The target is an NAD(P)-binding domain-containing protein from Lactobacillaceae. Its site consisted of loops and neighbouring helices, where an antibody Fv met both charged side chains and small nonpolar patches. Nothing was measured experimentally: all structures and binding effects are computational predictions.

Target sequence: MVFVSTVDHEVDNPITKNVIETVKSNKKARVIAANVLGIYDEVPGAFGQWNAEQIGPKGLATARNSDQLLAESGVKYTTLRLPWLNDRNEIKYSITTRNEIYNGVSVSRESVADFILKLINDPNLYVKESIGIADPDTQGNDRPVY

Starting antibody: VH: QVQLQESGPGLVKPSETLSLTCTVSGFLDIYKKYHWVRQAPGKGLEWLGVIGYDGYTNYNTPFTSRLTISVDTSKNQFSLKLSSVTAADTAVYYCARTNYIILDHWGQGTLVTVSS VL: EIVLTQSPDFQSVTPKEKVTITCRASQSVGDLFHWYQQKPDQSPKLLIKHATTLESGIPSRFSGSGSGTDFTLTINSLEAEDAATYYCQQSNTYPFTFGQGTKLEIK

Predicted structure:
Amino acid sequence: MVFVSTVDHEVDNPITKNVIETVKSNKKARVIAANVLGIYDEVPGAFGQWNAEQIGPKGLATARNSDQLLAESGVKYTTLRLPWLNDRNEIKYSITTRNEIYNGVSVSRESVADFILKLINDPNLYVKESIGIADPDTQGNDRPVY
Amino acid sequence: QVQLQESGPGLVKPSETLSLTCTVSGFLDIYKKYHWVRQAPGKGLEWLGVIGYDGYTNYNTPFTSRLTISVDTSKNQFSLKLSSVTAADTAVYYCARTNYIILDHWGQGTLVTVSS
Amino acid sequence: EIVLTQSPDFQSVTPKEKVTITCRASQSVGDLFHWYQQKPDQSPKLLIKHATTLESGIPSRFSGSGSGTDFTLTINSLEAEDAATYYCQQSNTYPFTFGQGTKLEIK
């Protein structure tokens, strides 16, 4: 399993290309790749606009191209779209696919770890999917909740 | 600046299929969603459904058996087909695009009359 | 399905008066709620997004307030060109739904 914790914002996505090449040569590897919110215009509300402004149009474009390279590569991957994380002592989240409306503005680091463990324990779960993770009770805020 | 333009027949016979096309200026953005909304004469706005570039669709519940929305990326178009129409389907049909999940870009609308 | 109920359905108003239109959602939509203006034979025009944010190019006499289930559109000094039908709309959940509309006429 390859976990990519850094979003590839470089022109032509060399990190993403290197990961794809490495995984293809190893035949059995799965990629779990972090990405930003808003790459599918899926984040609504004032928070969605703020998130896009923080990342910027170039950052969104490179993040989208990284996701497209993974989708076109044929590799076994899962994109994990992360909000700004908090350190609340809780496991509380829901997930949304690429076509669903993203539901929340924050999630705890413990919740992300819980979800990643589910992916590790089931190697076919959400393969070739893009998953947004959030605490749905944070929906309606215009900024992350810490 | 994105512009949307509806086209198709203005008159459809009962029991036939209503077919409309929306042409998007420039190109269809693969990460945006495209919608159909209608308005019967003298009535309010009714959301029909949404399509994504990848062919994802979500239809309003009353229409799930009769409505098909499709996309043709080579022509920068998305389309609506509504089967088995009745007089109740007479409406102005709008295509629209969302930005940040807001219907902020609308076509001019096209009236479709269902009449024998 | 989230039902939006507007009030009033119709209002006849004098220029320069304050107008208030309300919309109630059957369940919470947070700030994923918008107001549109529609003049005869025209497409709907976005006025207010995210419950309170004025769309670019819309006059400052328009304002929106509320969150969750109860929302208000206010026109603080009505102009003749504001005669139109106004719709609320939620984007929290598919299907997107609209209120039934509020028609404003000038006395």

Numbering runs sequentially along each chain, without an antibody numbering scheme. Each step edited the baseline, the best design up to that point, and was compared with it.

## Step 1: Heavy-chain Ile101

Heavy-chain Ile101, which rested against target Glu42, Pro44 and Ile101, was changed to Val. In this variant, predicted recognition of the target was better, and it became the baseline. Valine kept those contacts and added a backbone hydrogen bond to target Asp41, while heavy-chain Tyr56 gained contact with target Arg98. The shorter side chain may have let the loop settle closer.

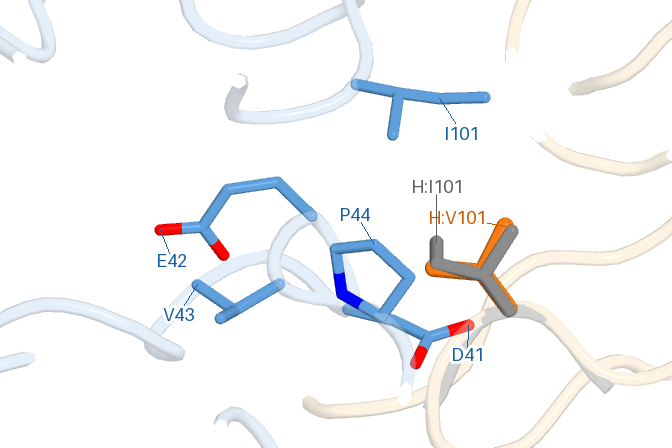
Heavy-chain Ile101 (gray) to Val (orange), with target Asp41, Glu42, Pro44 and Ile101 in blue. Here and below, any dashes link polar atoms that lie close in one sampled model; the description keeps to bonds found in a majority of the models.

## Step 2: Heavy-chain Tyr31

Heavy-chain Tyr31 to Gly removed a side chain that lay against target Ile39, Leu60, Ala61 and Arg64 and hydrogen-bonded to the Leu60 and Ala61 backbone. Following this edit, the antibody was predicted to bind far more weakly. Glycine only grazed the target, the antibody shifted, and contacts elsewhere were lost, probably because nothing filled this largely nonpolar patch.

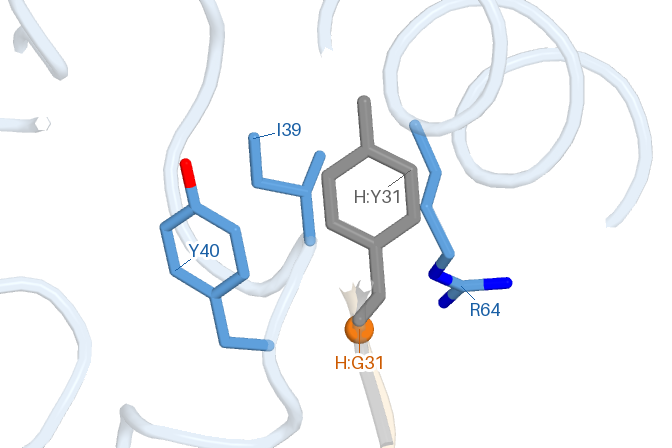
Heavy-chain Tyr31 to Gly near target Ile39, Tyr40 and Arg64, with the old antibody overlaid on the new pose.

## Step 3: Heavy-chain Tyr56 and Tyr100

Heavy-chain Tyr56 to Glu was paired with heavy-chain Tyr100 to Gln. Tyr56 had touched target Arg98 and Asn99; Tyr100 had covered target Gly48, Gln49 and Ala52, its backbone hydrogen-bonding to Asp41. The pair seemed to hurt modelled binding badly. No reliable placement emerged. Flexible polar side chains probably replaced the flat rings poorly, though neither edit was isolated.

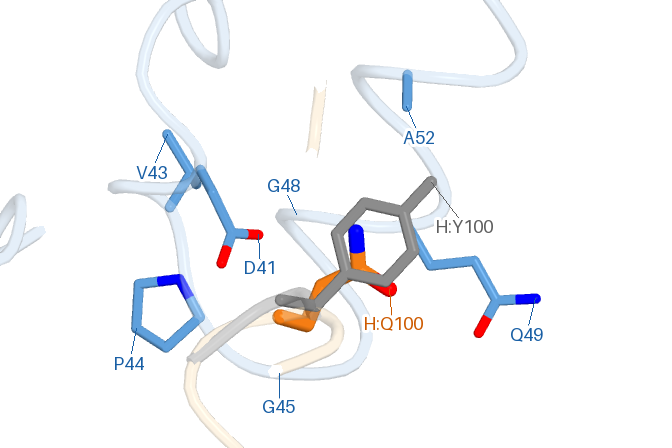
Heavy-chain Tyr100 to Gln, with target Asp41, Gly48, Gln49 and Ala52.

## Step 4: Heavy-chain Tyr100

Heavy-chain Tyr100 to Ser, made alone, removed the ring lying on the target helix at Gly48, Gln49 and Ala52. In the serine variant, predicted recognition was much poorer. The complex could not be modelled with confidence. A glycine leaves a helix surface open for a ring to lie on, and serine was probably too small to cover it.

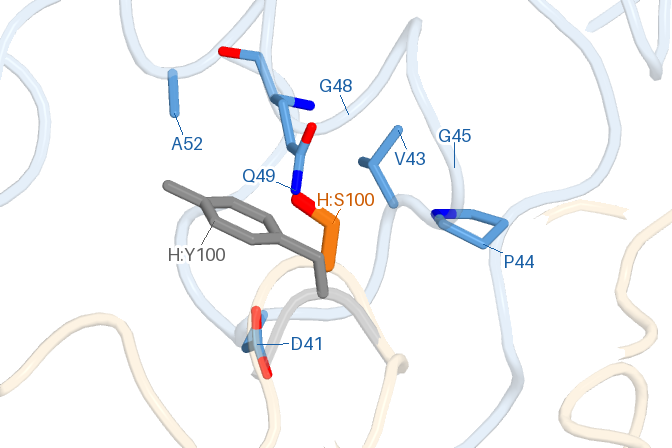
Heavy-chain Tyr100 to Ser, with target Gly48, Gln49 and Ala52.

## Step 5: Heavy-chain Tyr31 and Thr98

Heavy-chain Tyr31 to Gly, at the patch around target Ile39, came with heavy-chain Thr98 to Asn. Thr98 had hydrogen-bonded to target Asp41. Following these edits, computed binding was far weaker. Asn98 found no stable partner, and the antibody shifted, bringing its first heavy-chain loop against target Asp67 and Gln68. Glycine alone had already been costly, so the asparagine's share was unclear.

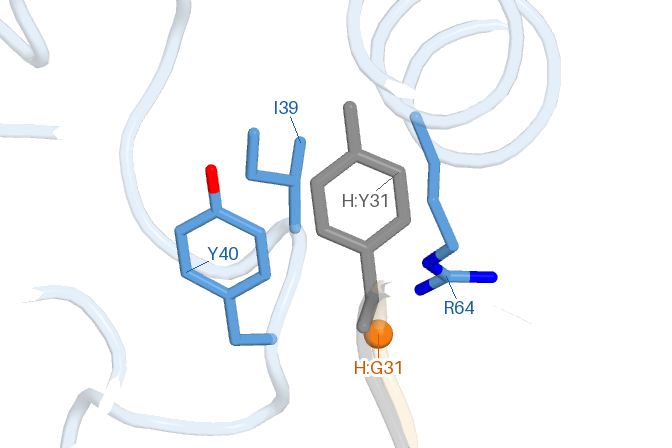
Heavy-chain Tyr31 to Gly beside target Ile39, Tyr40 and Arg64, with the old antibody overlaid on the new pose.

## Step 6: Light-chain Phe96

Light-chain Phe96, which only brushed target Ile101, was changed to Pro. The edit appeared to hurt predicted binding severely. The antibody's position became uncertain, which so slight a contact does not explain. Proline may have distorted the loop or removed support between the antibody chains.

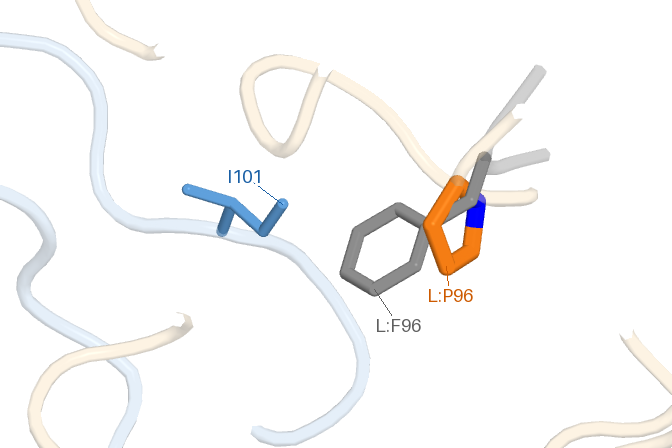
Light-chain Phe96 to Pro, with target Ile101.

## Step 7: Heavy-chain Asp54

Heavy-chain Asp54, which formed salt bridges with target Arg64 and Arg98, was changed to Trp. In this variant, modelled recognition was far poorer. There was no dependable structure to inspect, but a bulky neutral ring probably could not replace a compact negative charge between the arginines.

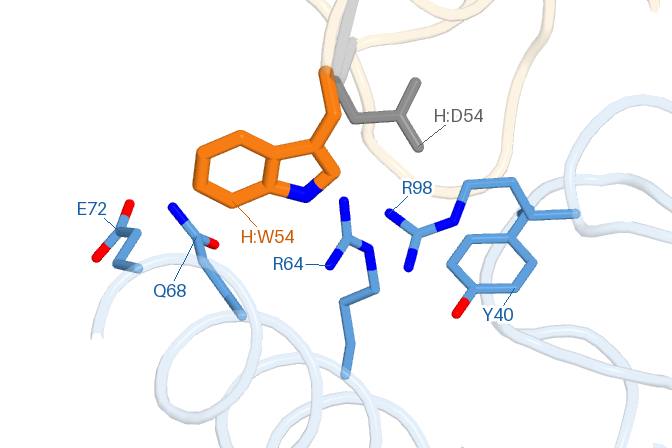
Heavy-chain Asp54 to Trp, overlaid on the earlier pose with target Tyr40, Arg64 and Arg98.

## Step 8: Heavy-chain Asp54 and Tyr56

Heavy-chain Asp54 to Ala and Tyr56 to Arg replaced the acid bridging target Arg64 and Arg98 and the ring against target Arg98 and Asn99. Following both edits, the antibody was expected to bind much more weakly. Its placement was unresolved. Removing a negative charge while adding a positive one plausibly made this loop repel the arginines.

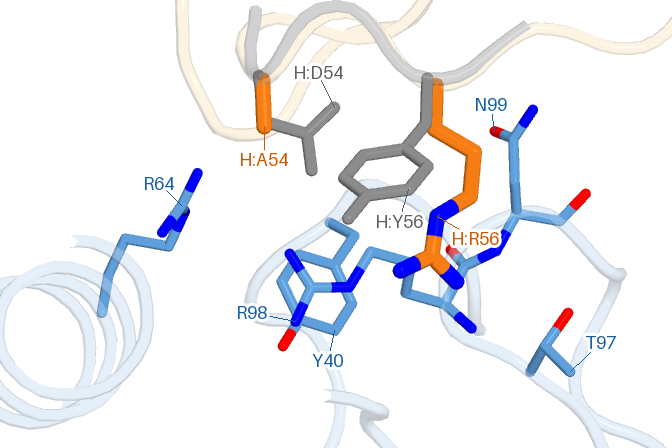
Heavy-chain Asp54 to Ala and Tyr56 to Arg, overlaid on the earlier pose with target Arg64, Arg98 and Asn99.

## Step 9: Heavy-chain Val101 and light-chain Tyr94

Heavy-chain Val101 to Arg accompanied light-chain Tyr94 to Asn. Both old residues touched target Ile101, and the valine also met target Asp41, Glu42 and Pro44. The combination seemed very damaging to computed binding. No trustworthy arrangement was found. Arginine may have crowded a snug space, or asparagine may have left target Ile101 poorly covered.

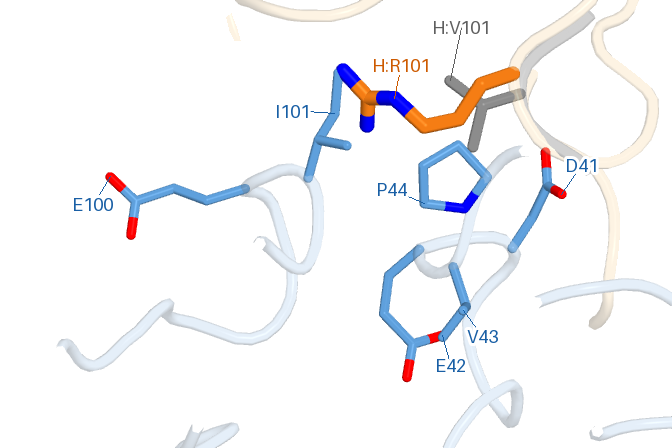
Heavy-chain Val101 to Arg, overlaid on the earlier pose with target Glu42, Pro44 and Ile101.

## Step 10: Heavy-chain Asp54 and Val101, light-chain Asn92

The edits were heavy-chain Asp54 to Asn, heavy-chain Val101 to Ala and light-chain Asn92 to Asp. The old residues had respectively bridged the target arginines, rested on its Asp41 loop and skimmed its Ile101. In this variant, predicted recognition was much poorer. New contacts could not be assigned. Asparagine keeps aspartate's shape without its charge, so lost salt bridges were a plausible cause, although the other edits could have contributed.

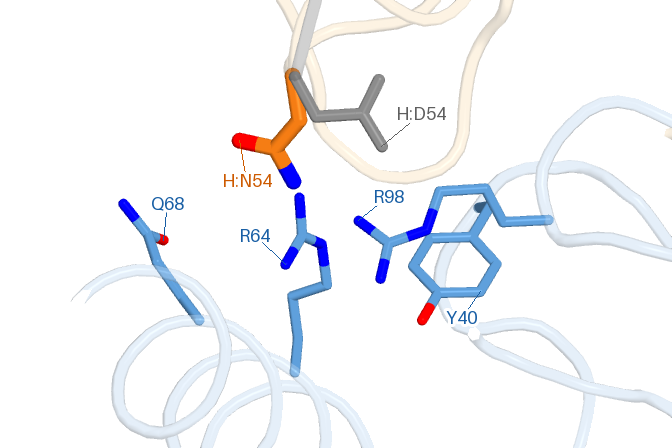
Heavy-chain Asp54 to Asn, overlaid on the earlier pose with target Arg64 and Arg98.

## Step 11: Heavy-chain Lys33, Thr57 and Tyr100

Heavy-chain Lys33 to Tyr, Thr57 to Leu and Tyr100 to Asp came together. Lys33 had touched target Tyr40 and hydrogen-bonded to Asn99 and the Arg98 backbone. The Thr57 backbone had bonded to target Asn99, and Tyr100 had covered the helix around target Gln49. Following these edits, modelled binding was far weaker. No convincing complex emerged. Losing the lysine's bonds or putting a charge against the helix could each have been responsible.

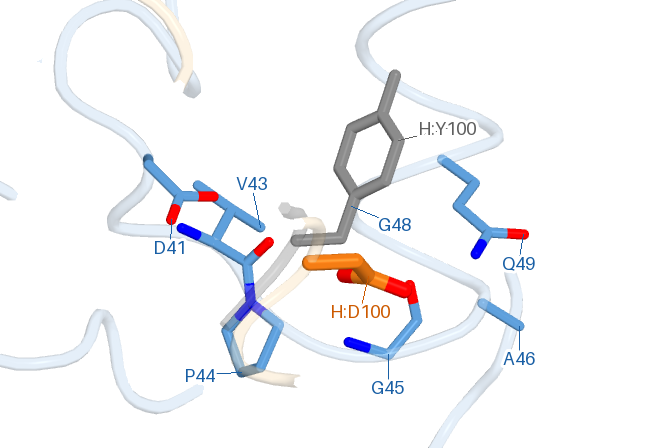
Heavy-chain Tyr100 to Asp, overlaid on the earlier pose with target Asp41, Gly48 and Gln49.

## Step 12: Heavy-chain Thr98 and Asn99

Heavy-chain Thr98 to Gln and Asn99 to Gly changed residues near target Asp41, which the threonine hydrogen-bonded to and the asparagine scarcely reached. The pair appeared to hurt predicted binding greatly. The antibody could not be placed reliably. Glutamine may have been too long for that bond, and glycine may have loosened the loop.

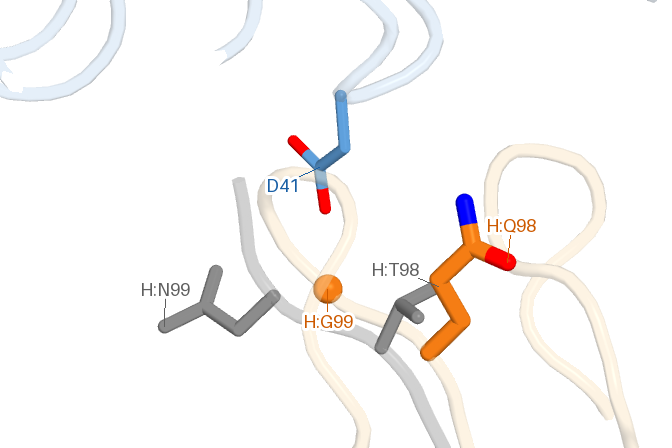
Heavy-chain Thr98 to Gln and Asn99 to Gly, with target Asp41.

## Step 13: Heavy-chain Tyr56

Heavy-chain Tyr56, which lay against target Arg98 and Asn99, was changed to Asp. In the aspartate variant, computed recognition was far poorer. Its contacts were uncertain. An acid near an arginine can look attractive, but this result, consistent with the earlier glutamate and arginine combinations, suggested that the ring's broad surface mattered more than charge.

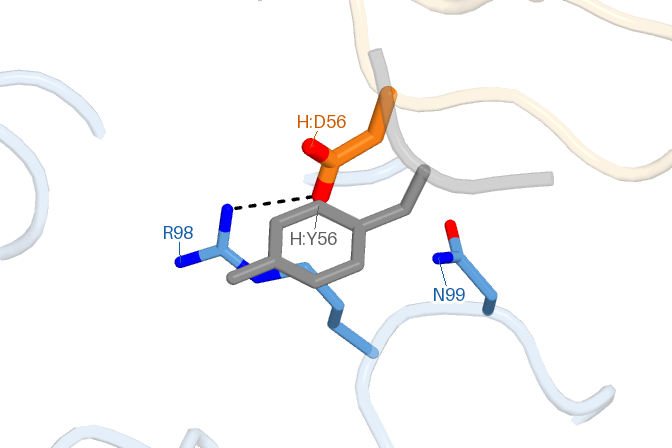
Heavy-chain Tyr56 to Asp, with target Arg98 and Asn99.

## Step 14: Heavy-chain Ile30, Tyr31 and Tyr100

Heavy-chain Ile30 to Pro, Tyr31 to Phe and Tyr100 to Phe were combined. Ile30 had touched target Arg64, Tyr31 the patch around target Ile39, and Tyr100 the helix around target Gln49. Following these edits, the antibody was predicted to bind far more strongly and became the baseline.

Proline still touched Arg64, and both rings kept their packing, although position 31 lost its hydrogen bonds. The hydroxyls therefore seemed dispensable. Phenylalanine may have been easier to bury, and proline may have stiffened the loop, but no single edit could be credited.

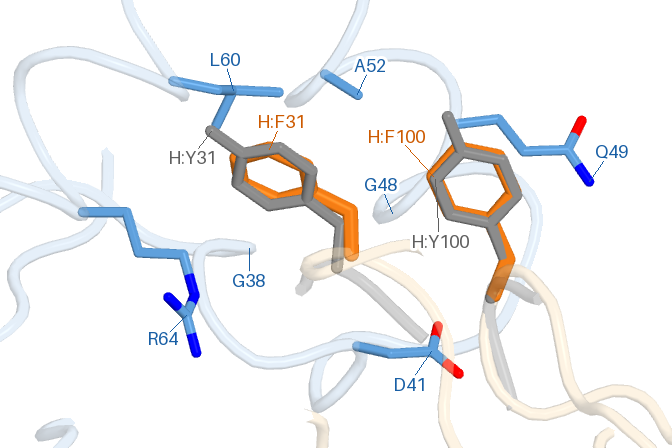
Heavy-chain Tyr31 to Phe and Tyr100 to Phe, with target Gln49, Ala52, Leu60 and Arg64.

## Step 15: Heavy-chain Lys33 and light-chain Ser91

Heavy-chain Lys33 to Val came with light-chain Ser91 to Arg. The lysine had lain along target Tyr40 and bonded to the Arg98 backbone; the serine had just grazed target Ile101. Together the edits seemed to hurt modelled binding severely. The binding geometry was unresolved. Valine could not supply the lysine's hydrogen bond, and arginine may have crowded the interface.

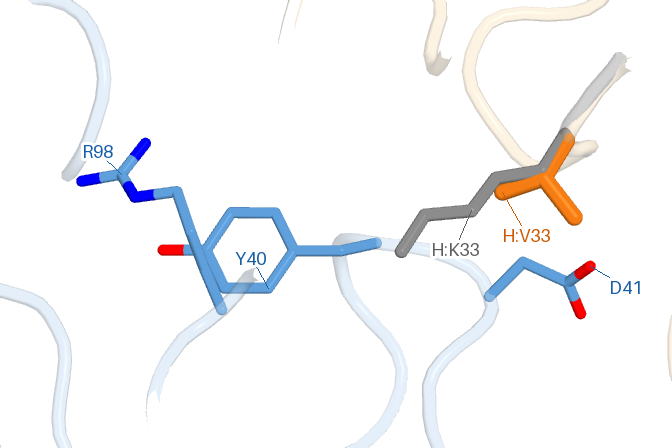
Heavy-chain Lys33 to Val, overlaid on the earlier pose with target Tyr40, Asp41 and Arg98.

## Step 16: Heavy-chain Phe31 and light-chain Leu32

Heavy-chain Phe31 to Leu was paired with light-chain Leu32 to Ala. Phe31 had contacted target Ile39, Leu60, Ala61 and Arg64, and Leu32 had rested on target Pro44. In this variant, predicted recognition was better, and both edits were kept.

Leu31 held the same patch, while Ala32 only brushed target Pro44 and Gly45. Heavy-chain Pro30 traded packing for a backbone hydrogen bond to target Arg64. Heavy-chain Val101 gained packing against target Asp41 and Val43 but left Ile101, and heavy-chain Phe100 lost target Gly48. The smaller side chains may together have allowed a closer fit.

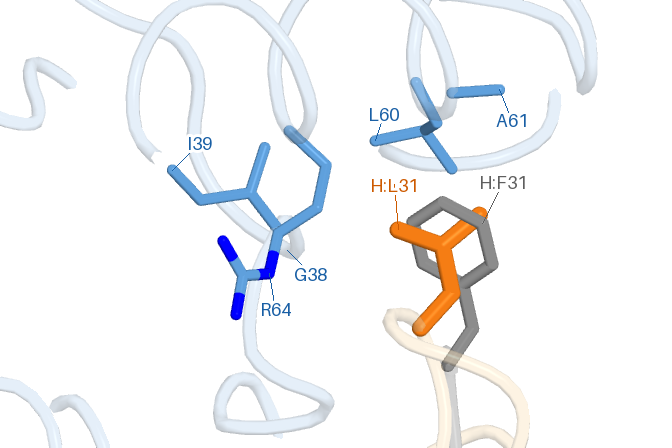
Heavy-chain Phe31 to Leu, with target Ile39, Leu60, Ala61 and Arg64.

## What the target wants

The step 16 design ranked best, with predicted binding far better than the start's. It carried heavy-chain Ile30 to Pro, Tyr31 to Leu, Tyr100 to Phe and Ile101 to Val, plus light-chain Leu32 to Ala.

Its sequence: VH: QVQLQESGPGLVKPSETLSLTCTVSGFLDPLKKYHWVRQAPGKGLEWLGVIGYDGYTNYNTPFTSRLTISVDTSKNQFSLKLSSVTAADTAVYYCARTNFVILDHWGQGTLVTVSS VL: EIVLTQSPDFQSVTPKEKVTITCRASQSVGDAFHWYQQKPDQSPKLLIKHATTLESGIPSRFSGSGSGTDFTLTINSLEAEDAATYYCQQSNTYPFTFGQGTKLEIK

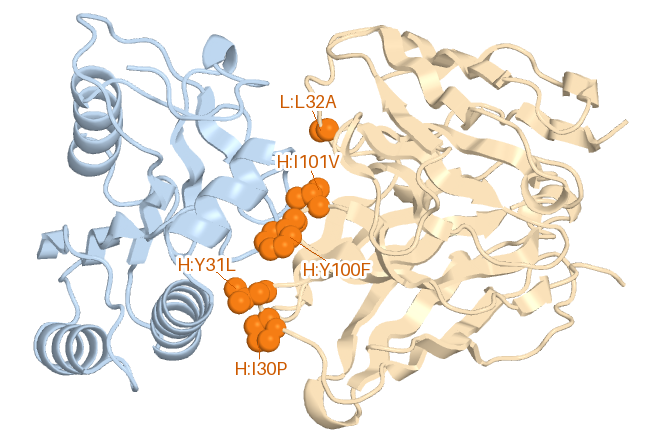
The final complex, with the target pale blue, the antibody pale orange and side chains that differ from the start as orange spheres.

The predictions favor an interface carried mainly by heavy-chain residues. Position 31 wants a substantial nonpolar side chain, Leu or Phe, against target Ile39, Leu60 and Ala61. Position 100 wants an aromatic ring over target Gln49 and Ala52, and position 101 a compact valine against the target's Asp41 loop.

Around these, they favor keeping heavy-chain Asp54 between target Arg64 and Arg98, heavy-chain Tyr56 against Arg98 and, on evidence from combined edits only, heavy-chain Lys33 and Thr98 as hydrogen-bond partners and light-chain Tyr94 over target Ile101. Heavy-chain Pro30 and light-chain Ala32 belonged to favorable combinations but were never tested alone.

The predictions argue against glycine at heavy-chain 31, small or charged replacements for the rings at heavy-chain 56 and 100, loss of the charge at heavy-chain 54, and proline at light-chain 96. They favor modest trimming that preserves both the nonpolar packing and the salt bridges.